# Fitting a minibinder to a Bdellovibrio isomerase

The site on this Bdellovibrio isomerase posed a mixed chemical problem. Its tyrosine rings invited nonpolar packing, but they lay among charged side chains and loop backbone, polar groups that are costly to bury without partners. The binder, 67 residues long, presented three strands and a helix. All structures and binding effects described here were inferred by computation, not observed.

Target sequence: MKTKNESIRTKAQETFEKHLEYLSTGNISAWMALWNEGGVLEFPFGLKEYPAQVSGNEAIHEYIRHFPNYLKIEFTKPTYHLTEDPNLVIAEFKGFGKMVTNGRPYNQTYISVVKTTNGKIDTYKDFWNPLVLQTALGENNKYDGATANM

Starting binder: GPDLTLVIAAAPGNDGYILFWVNLVDEDGDVVSPNIFTVPEDNVESFFDFLEELKEEKEEELEEAEQ

Each variant was compared with the parent sequence, the best design up to that point. Every swap was in the binder.

## Asn43Trp and Phe50His

Loop residue Asn43 and helix residue Phe50 both rested on target Tyr143, and Asn43 also hydrogen-bonded to the target's Asp144 backbone. Predicted binding was essentially unchanged. His50 kept its contact, while Trp43 spread as far as target Ala148 but lost the hydrogen bond, perhaps an even trade. Neither swap was kept.

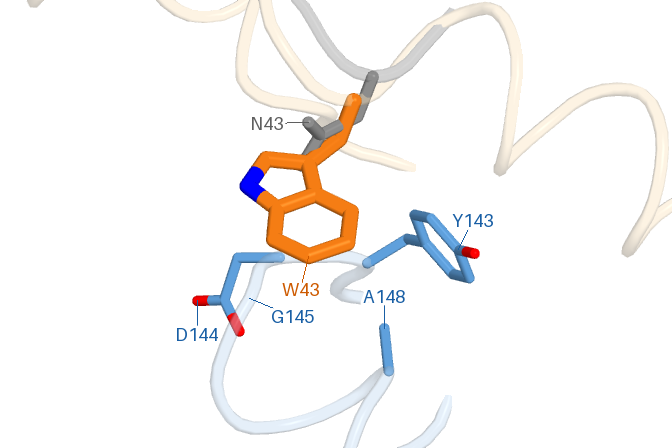
Asn43Trp beside target Tyr143, Asp144, Gly145 and Ala148, with the old side chain gray, the new one orange and target residues blue. Each close-up shows one of several predicted models, with close polar atoms joined by dashes; the text counts only contacts that most of the models share.

## Ala9Asp and Glu53Asn

Ala9, on the first strand, grazed target Glu62, Arg65 and His66; Glu53, on the helix, had no lasting contact. This variant was predicted to bind about as well as the parent sequence, which stayed. Asp9 formed a salt bridge with target Arg65, possibly offset by the cost of shedding water, and Asn53 only brushed target Ala148.

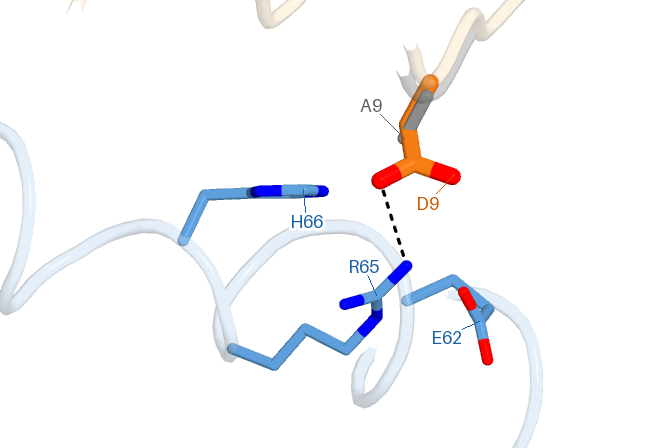
Ala9Asp with target Glu62, Arg65 and His66.

## Trp21Leu and Glu53Asp

Trp21, on the second strand, lay against target Tyr63, His66 and Tyr70, while Glu53 was free. The pair was predicted to diminish binding sharply and was dropped. No reliable complex emerged. Leucine may have filled the ring's place poorly, though its effect was not isolated.

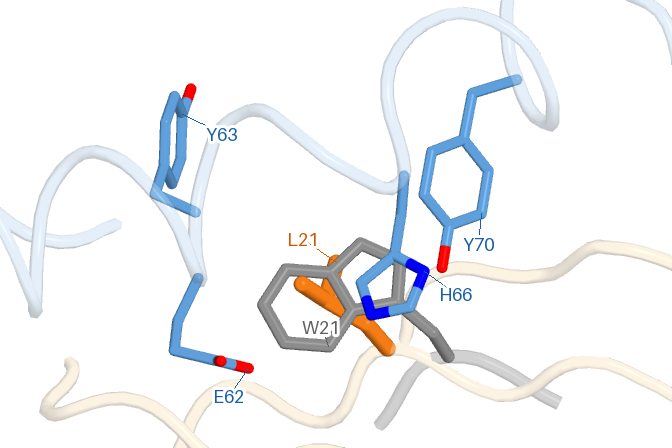
Trp21Leu with target Glu62, Tyr63, His66 and Tyr70.

## Val7Asp, Asn14Arg and Asn23Leu

On the first strand, Val7 made no persistent contact, and Asn14 bonded to the backbone of target Lys48 and Glu49. On the second, Asn23 hydrogen-bonded to target Tyr70. Together the swaps were predicted to boost binding greatly, and all were carried forward.

Asp7 formed a salt bridge with target Arg65 and a hydrogen bond with His66. Arg14 bonded to the target backbone at Gly46, Leu47 and Tyr50, as suits a long side chain rich in donors. Leu23 settled against target His66, Asn69 and Tyr70. The backbones of binder Ile8 and Ala10 also gained bonds to target Arg65 and Glu62. Anchoring the first strand at both ends plausibly outweighed a lost salt bridge between binder Asp15 and target Lys48, but no single swap could be credited.

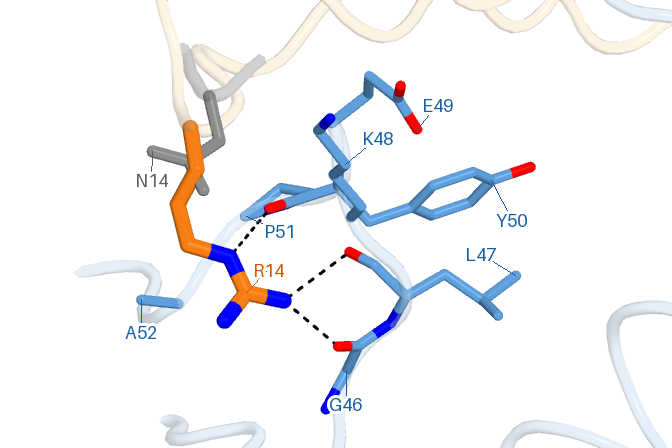
Asn14Arg beside the target loop from Gly46 to Ala52.

## Trp21Gln and Glu66Ala

Trp21 still covered target Tyr63, His66 and Tyr70; the binder's Glu66, at the helix end, lay outside the interface. Much weaker binding was predicted, and the parent sequence stood. The variant found no dependable placement, perhaps because removing the large ring left a gap that nothing filled.

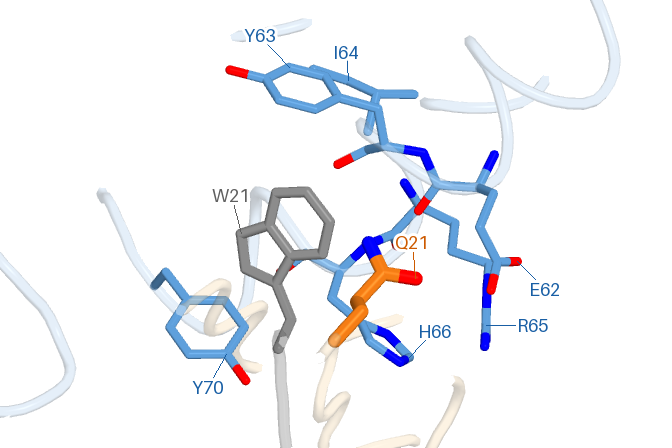
Trp21Gln, with the variant laid onto the earlier design's pose, near target Glu62 to His66 and Tyr70.

## Asp7Gln, Arg14Leu and Leu23Phe

Asp7 held target Arg65 and His66, Arg14 gripped the target's Gly46 loop, and Leu23 met target His66, Asn69 and Tyr70. Replacing all three was predicted to diminish binding severely, so none was retained. The docking became uncertain. Losing both charged anchors was a likely cause, although the bulkier Phe23 could have contributed.

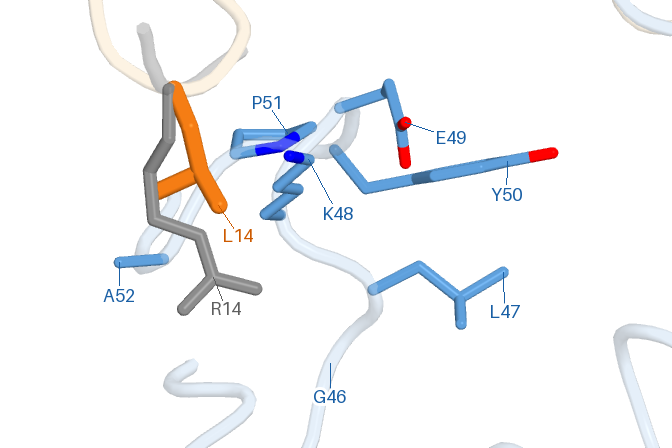
Arg14Leu beside target residues Gly46 to Ala52.

## Ala11Val and Trp21Gln

Ala11, on the first strand, only skimmed target Pro51, while Trp21 occupied its place by target Tyr63, His66 and Tyr70. The variant was predicted to bind more tightly and became the parent sequence.

Val11 packed against target Glu62 and Tyr63. Gln21 hydrogen-bonded to the target's Tyr63 backbone and touched Tyr70, and binder Leu19 regained contact with Tyr63. Since Gln21 had fared badly alongside Ala11, valine may have supplied packing that the smaller, polar residue needed nearby.

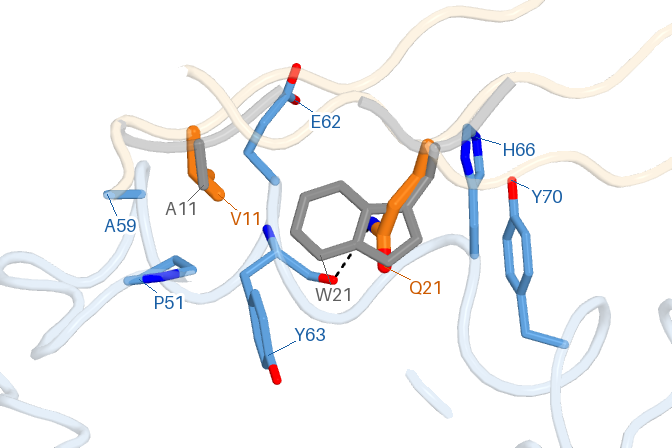
Trp21Gln and Ala11Val with target Pro51, Glu62, Tyr63, His66 and Tyr70.

## Asp7Leu and Ala10Phe

Asp7 engaged target Arg65 and His66, and Ala10's backbone bonded to target Glu62. These swaps were predicted to diminish binding and were discarded. Leu7 found no stable partner, Phe10 hardly reached Glu62, and binder Ile8 lost its bond to Arg65. Nonpolar bulk apparently could not replace this polar network.

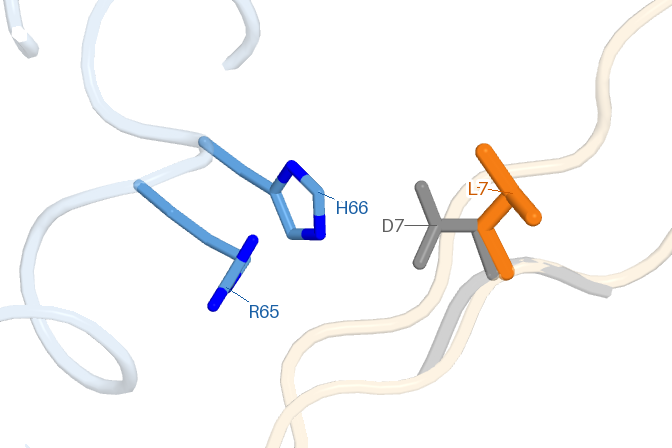
Asp7Leu with target Arg65 and His66.

## Ile8Tyr and Val22Trp

Both strand residues bonded through their backbones, Ile8 to target Arg65 and Val22 to target Tyr70. The prediction was for far weaker binding, leaving the parent sequence in place. Both bonds survived, although binder Asp7 lost its hold on target His66. The contacts explained little of so large a drop.

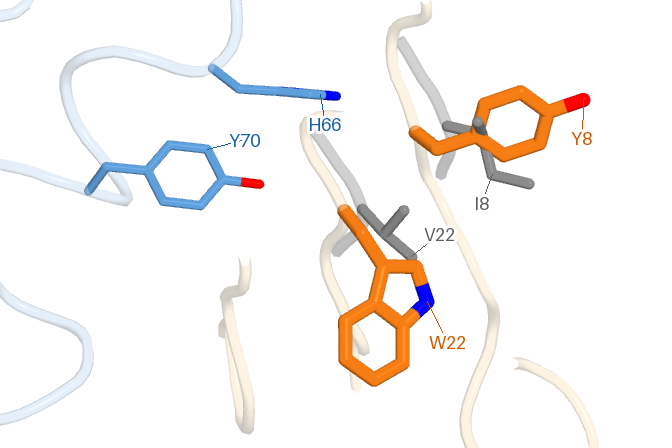
Ile8Tyr and Val22Trp with target His66 and Tyr70.

## Pro34Ala and Val39Ala

On the third strand, Pro34 touched target Tyr70 and Thr101, and Val39 touched target Tyr143. Trimming both was predicted to boost binding, and the two alanines were adopted. Each kept its tyrosine contact, while the Thr101 contact disappeared. No new interaction accounted for the gain; the strand may simply have sat more comfortably.

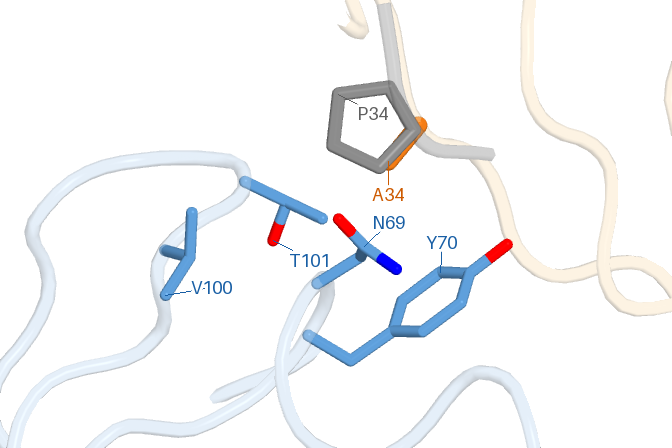
Pro34Ala with target Asn69, Tyr70, Val100 and Thr101.

## Ala9Ser, Tyr17Trp and Gln21Phe

Ala9 rested on target Glu62. Tyr17, on the second strand, lay against target Glu49 and Lys142 and hydrogen-bonded to the latter, while Gln21 bonded to the target's Tyr63 backbone. This variant was predicted to bind more weakly and was set aside. Ser9 added a bond to the Glu62 backbone, Trp17 reached target Asp144, and Phe21 met Tyr63 and Tyr70. However, positions 17 and 21 lost their hydrogen bonds, and binder Ala10 and Val11 let go of Glu62, which probably mattered more.

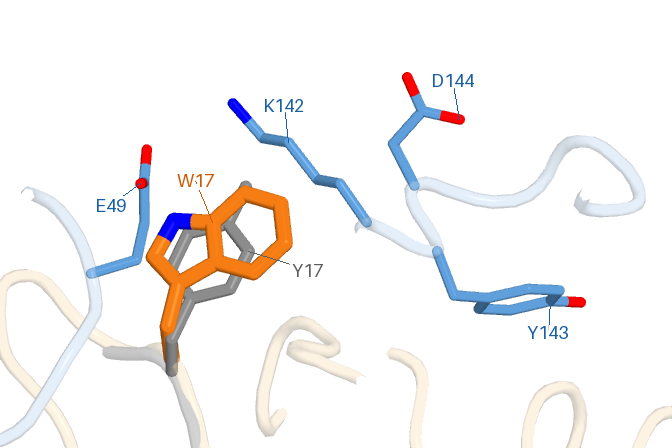
Tyr17Trp with target Glu49, Lys142, Tyr143 and Asp144.

## Asp7Val and Gln21Phe

Asp7 tied the binder to target Arg65 and His66, and Gln21 tied it to the Tyr63 backbone. A steep fall in binding was predicted, and both swaps were rejected. Val7 merely grazed His66, and Phe21 packed against target Tyr63 and Tyr70 without a hydrogen bond. Binder Ile8, Ala10 and Arg14 each lost a backbone bond, suggesting that the whole first strand had loosened.

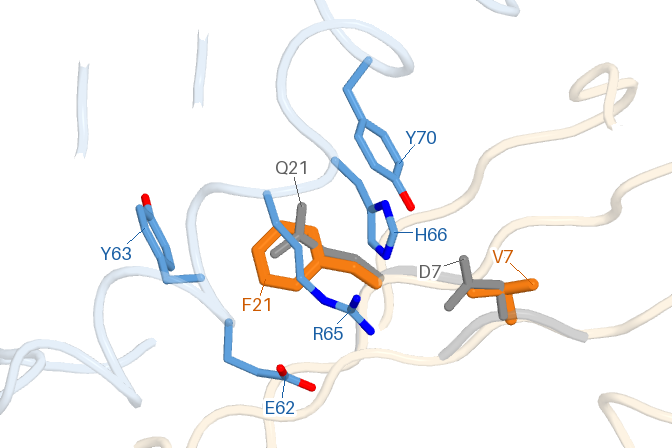
Gln21Phe and Asp7Val with target Glu62, Tyr63, Arg65, His66 and Tyr70.

## Arg14His and Ser46Thr

Arg14 bonded to the target backbone at Gly46, Leu47, Glu49 and Tyr50; the binder's Ser46, on the helix, hydrogen-bonded to target Tyr143. The variant was predicted to bind much more weakly and went no further. His14 kept the backbone pairing and bonded to target Ala52, but no longer reached Gly46 or Leu47. Thr46 scarcely met Tyr143, perhaps hindered by its extra methyl. Either loss could have been responsible.

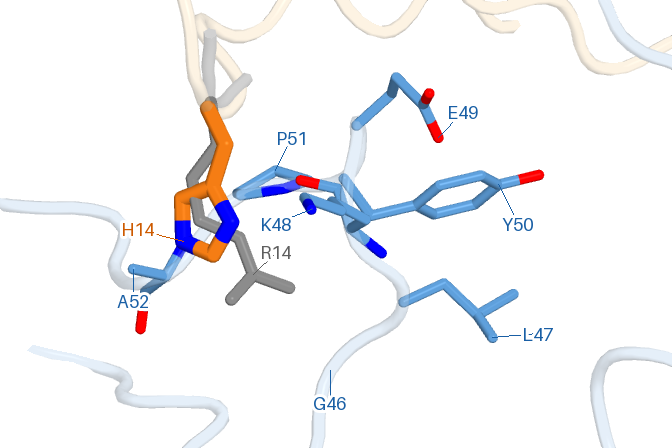
Arg14His beside the target's Gly46 to Ala52 loop.

## Ala9Val, Gln21Asn and Phe50Val

Ala9 contacted target Glu62, Gln21 the target's Tyr63 backbone and Tyr70, and Phe50 target Tyr143. The three swaps were predicted to diminish binding markedly and were not kept. Val9 extended to target Arg65 and His66, and Val50 still touched Tyr143. Asn21, one carbon shorter than glutamine, missed the Tyr63 bond. Binder Ile8 and Ala10 lost their backbone bonds too, possibly because valine displaced the strand.

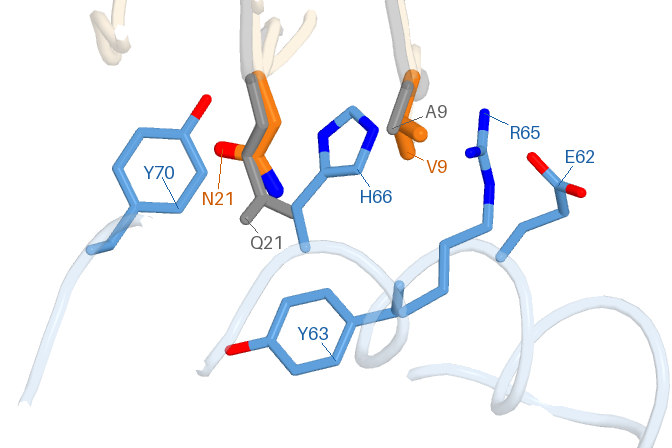
Gln21Asn and Ala9Val with target Glu62, Tyr63, Arg65, His66 and Tyr70.

## Val11Ala and Asn43Leu

Val11 packed against target Glu62 and Tyr63, whereas Asn43 by now only flanked target Tyr143 to Gly145. Predicted binding was far weaker, so the parent sequence remained. Leu43 made no lasting contact, and Ala11 turned up near target Thr76 and Phe96, suggesting a shifted pose. This fitted the idea that Gln21 needed Val11, without proving it.

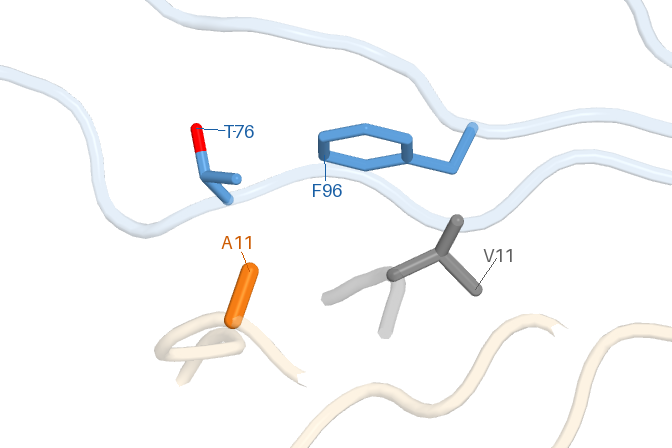
Val11Ala, with the old binder laid onto the new pose, near target Thr76 and Phe96.

## Leu23Thr and Ala34Tyr

Leu23 covered target His66, Asn69 and Tyr70, and Ala34 also touched Tyr70. This pair was predicted to bind far more weakly and was abandoned. Tyr34 kept its contact, and Thr23 hydrogen-bonded to His66, but binder Asp7 lost its own bond to that histidine. Positions 21 and 23 both came off Tyr70, so the new bond seemed a poor exchange for packing.

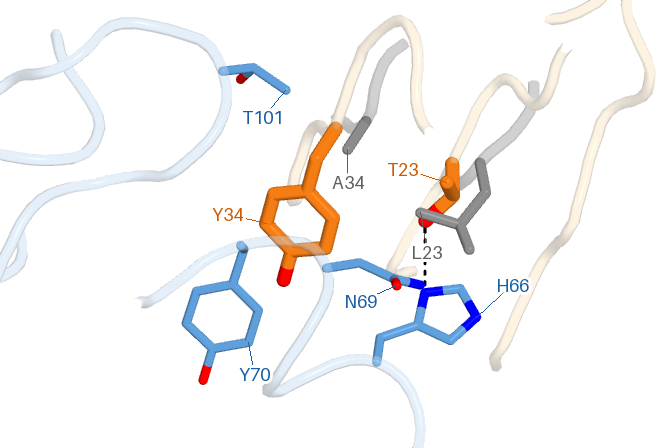
Leu23Thr and Ala34Tyr with target His66, Asn69, Tyr70 and Thr101.

## Ala9Asp, Gln21Trp and Ala39Trp

Ala9 lay against target Glu62, Gln21 against target Tyr63 and Tyr70, and Ala39 against target Tyr143. The combination was predicted to diminish binding drastically and was not adopted. No trustworthy arrangement was found. Asp9 and Trp21 had been tolerated earlier, so crowding by Trp39 or a poor fit with the intervening swaps seemed plausible.

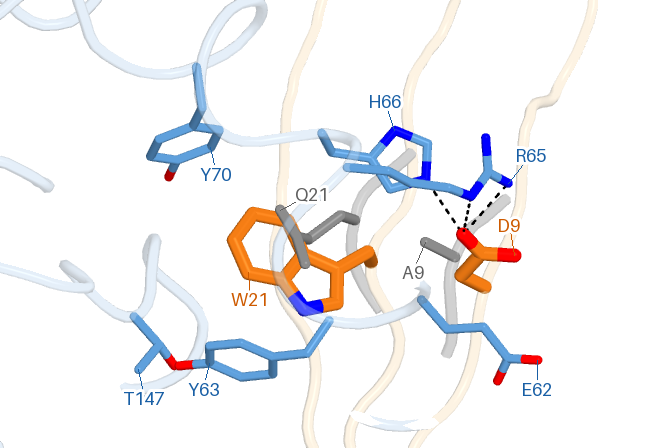
Gln21Trp and Ala9Asp with target Glu62, Tyr63, Arg65, His66, Tyr70 and Thr147.

## What the target wanted

The best design carried Val7Asp, Ala11Val, Asn14Arg, Trp21Gln, Asn23Leu, Pro34Ala and Val39Ala. It was predicted to bind far more tightly than the starting binder, with a confidently modelled interface.

Final binder: GPDLTLDIAAVPGRDGYILFQVLLVDEDGDVVSANIFTAPEDNVESFFDFLEELKEEKEEELEEAEQ

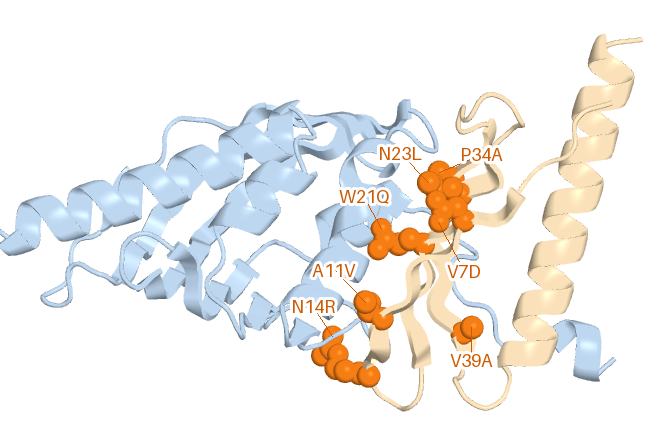
The final complex, with the target pale blue, the binder pale orange and side chains that differ from the start as orange spheres.

The predictions favored a first strand anchored at both ends: an acid at binder position 7 facing target Arg65 and His66, and arginine at 14 reaching the target's loop backbone. Around target Tyr63 and Tyr70, they favored valine at binder position 11 paired with glutamine at 21, leucine at 23 and a small residue at 34. Target Tyr143 was best served by binder Ala39, Ser46 and Phe47, with a ring at 50. Binder Tyr17 and the backbone bonds of Asn35 and Thr38 completed the interface.

Because swaps came in groups, these preferences remained inferences. The predictions argued against nonpolar replacements for the charged anchors, shortening positions 11 or 21 once paired, and adding aromatic bulk along the strands. Extra contacts did not pay when existing hydrogen bonds were lost.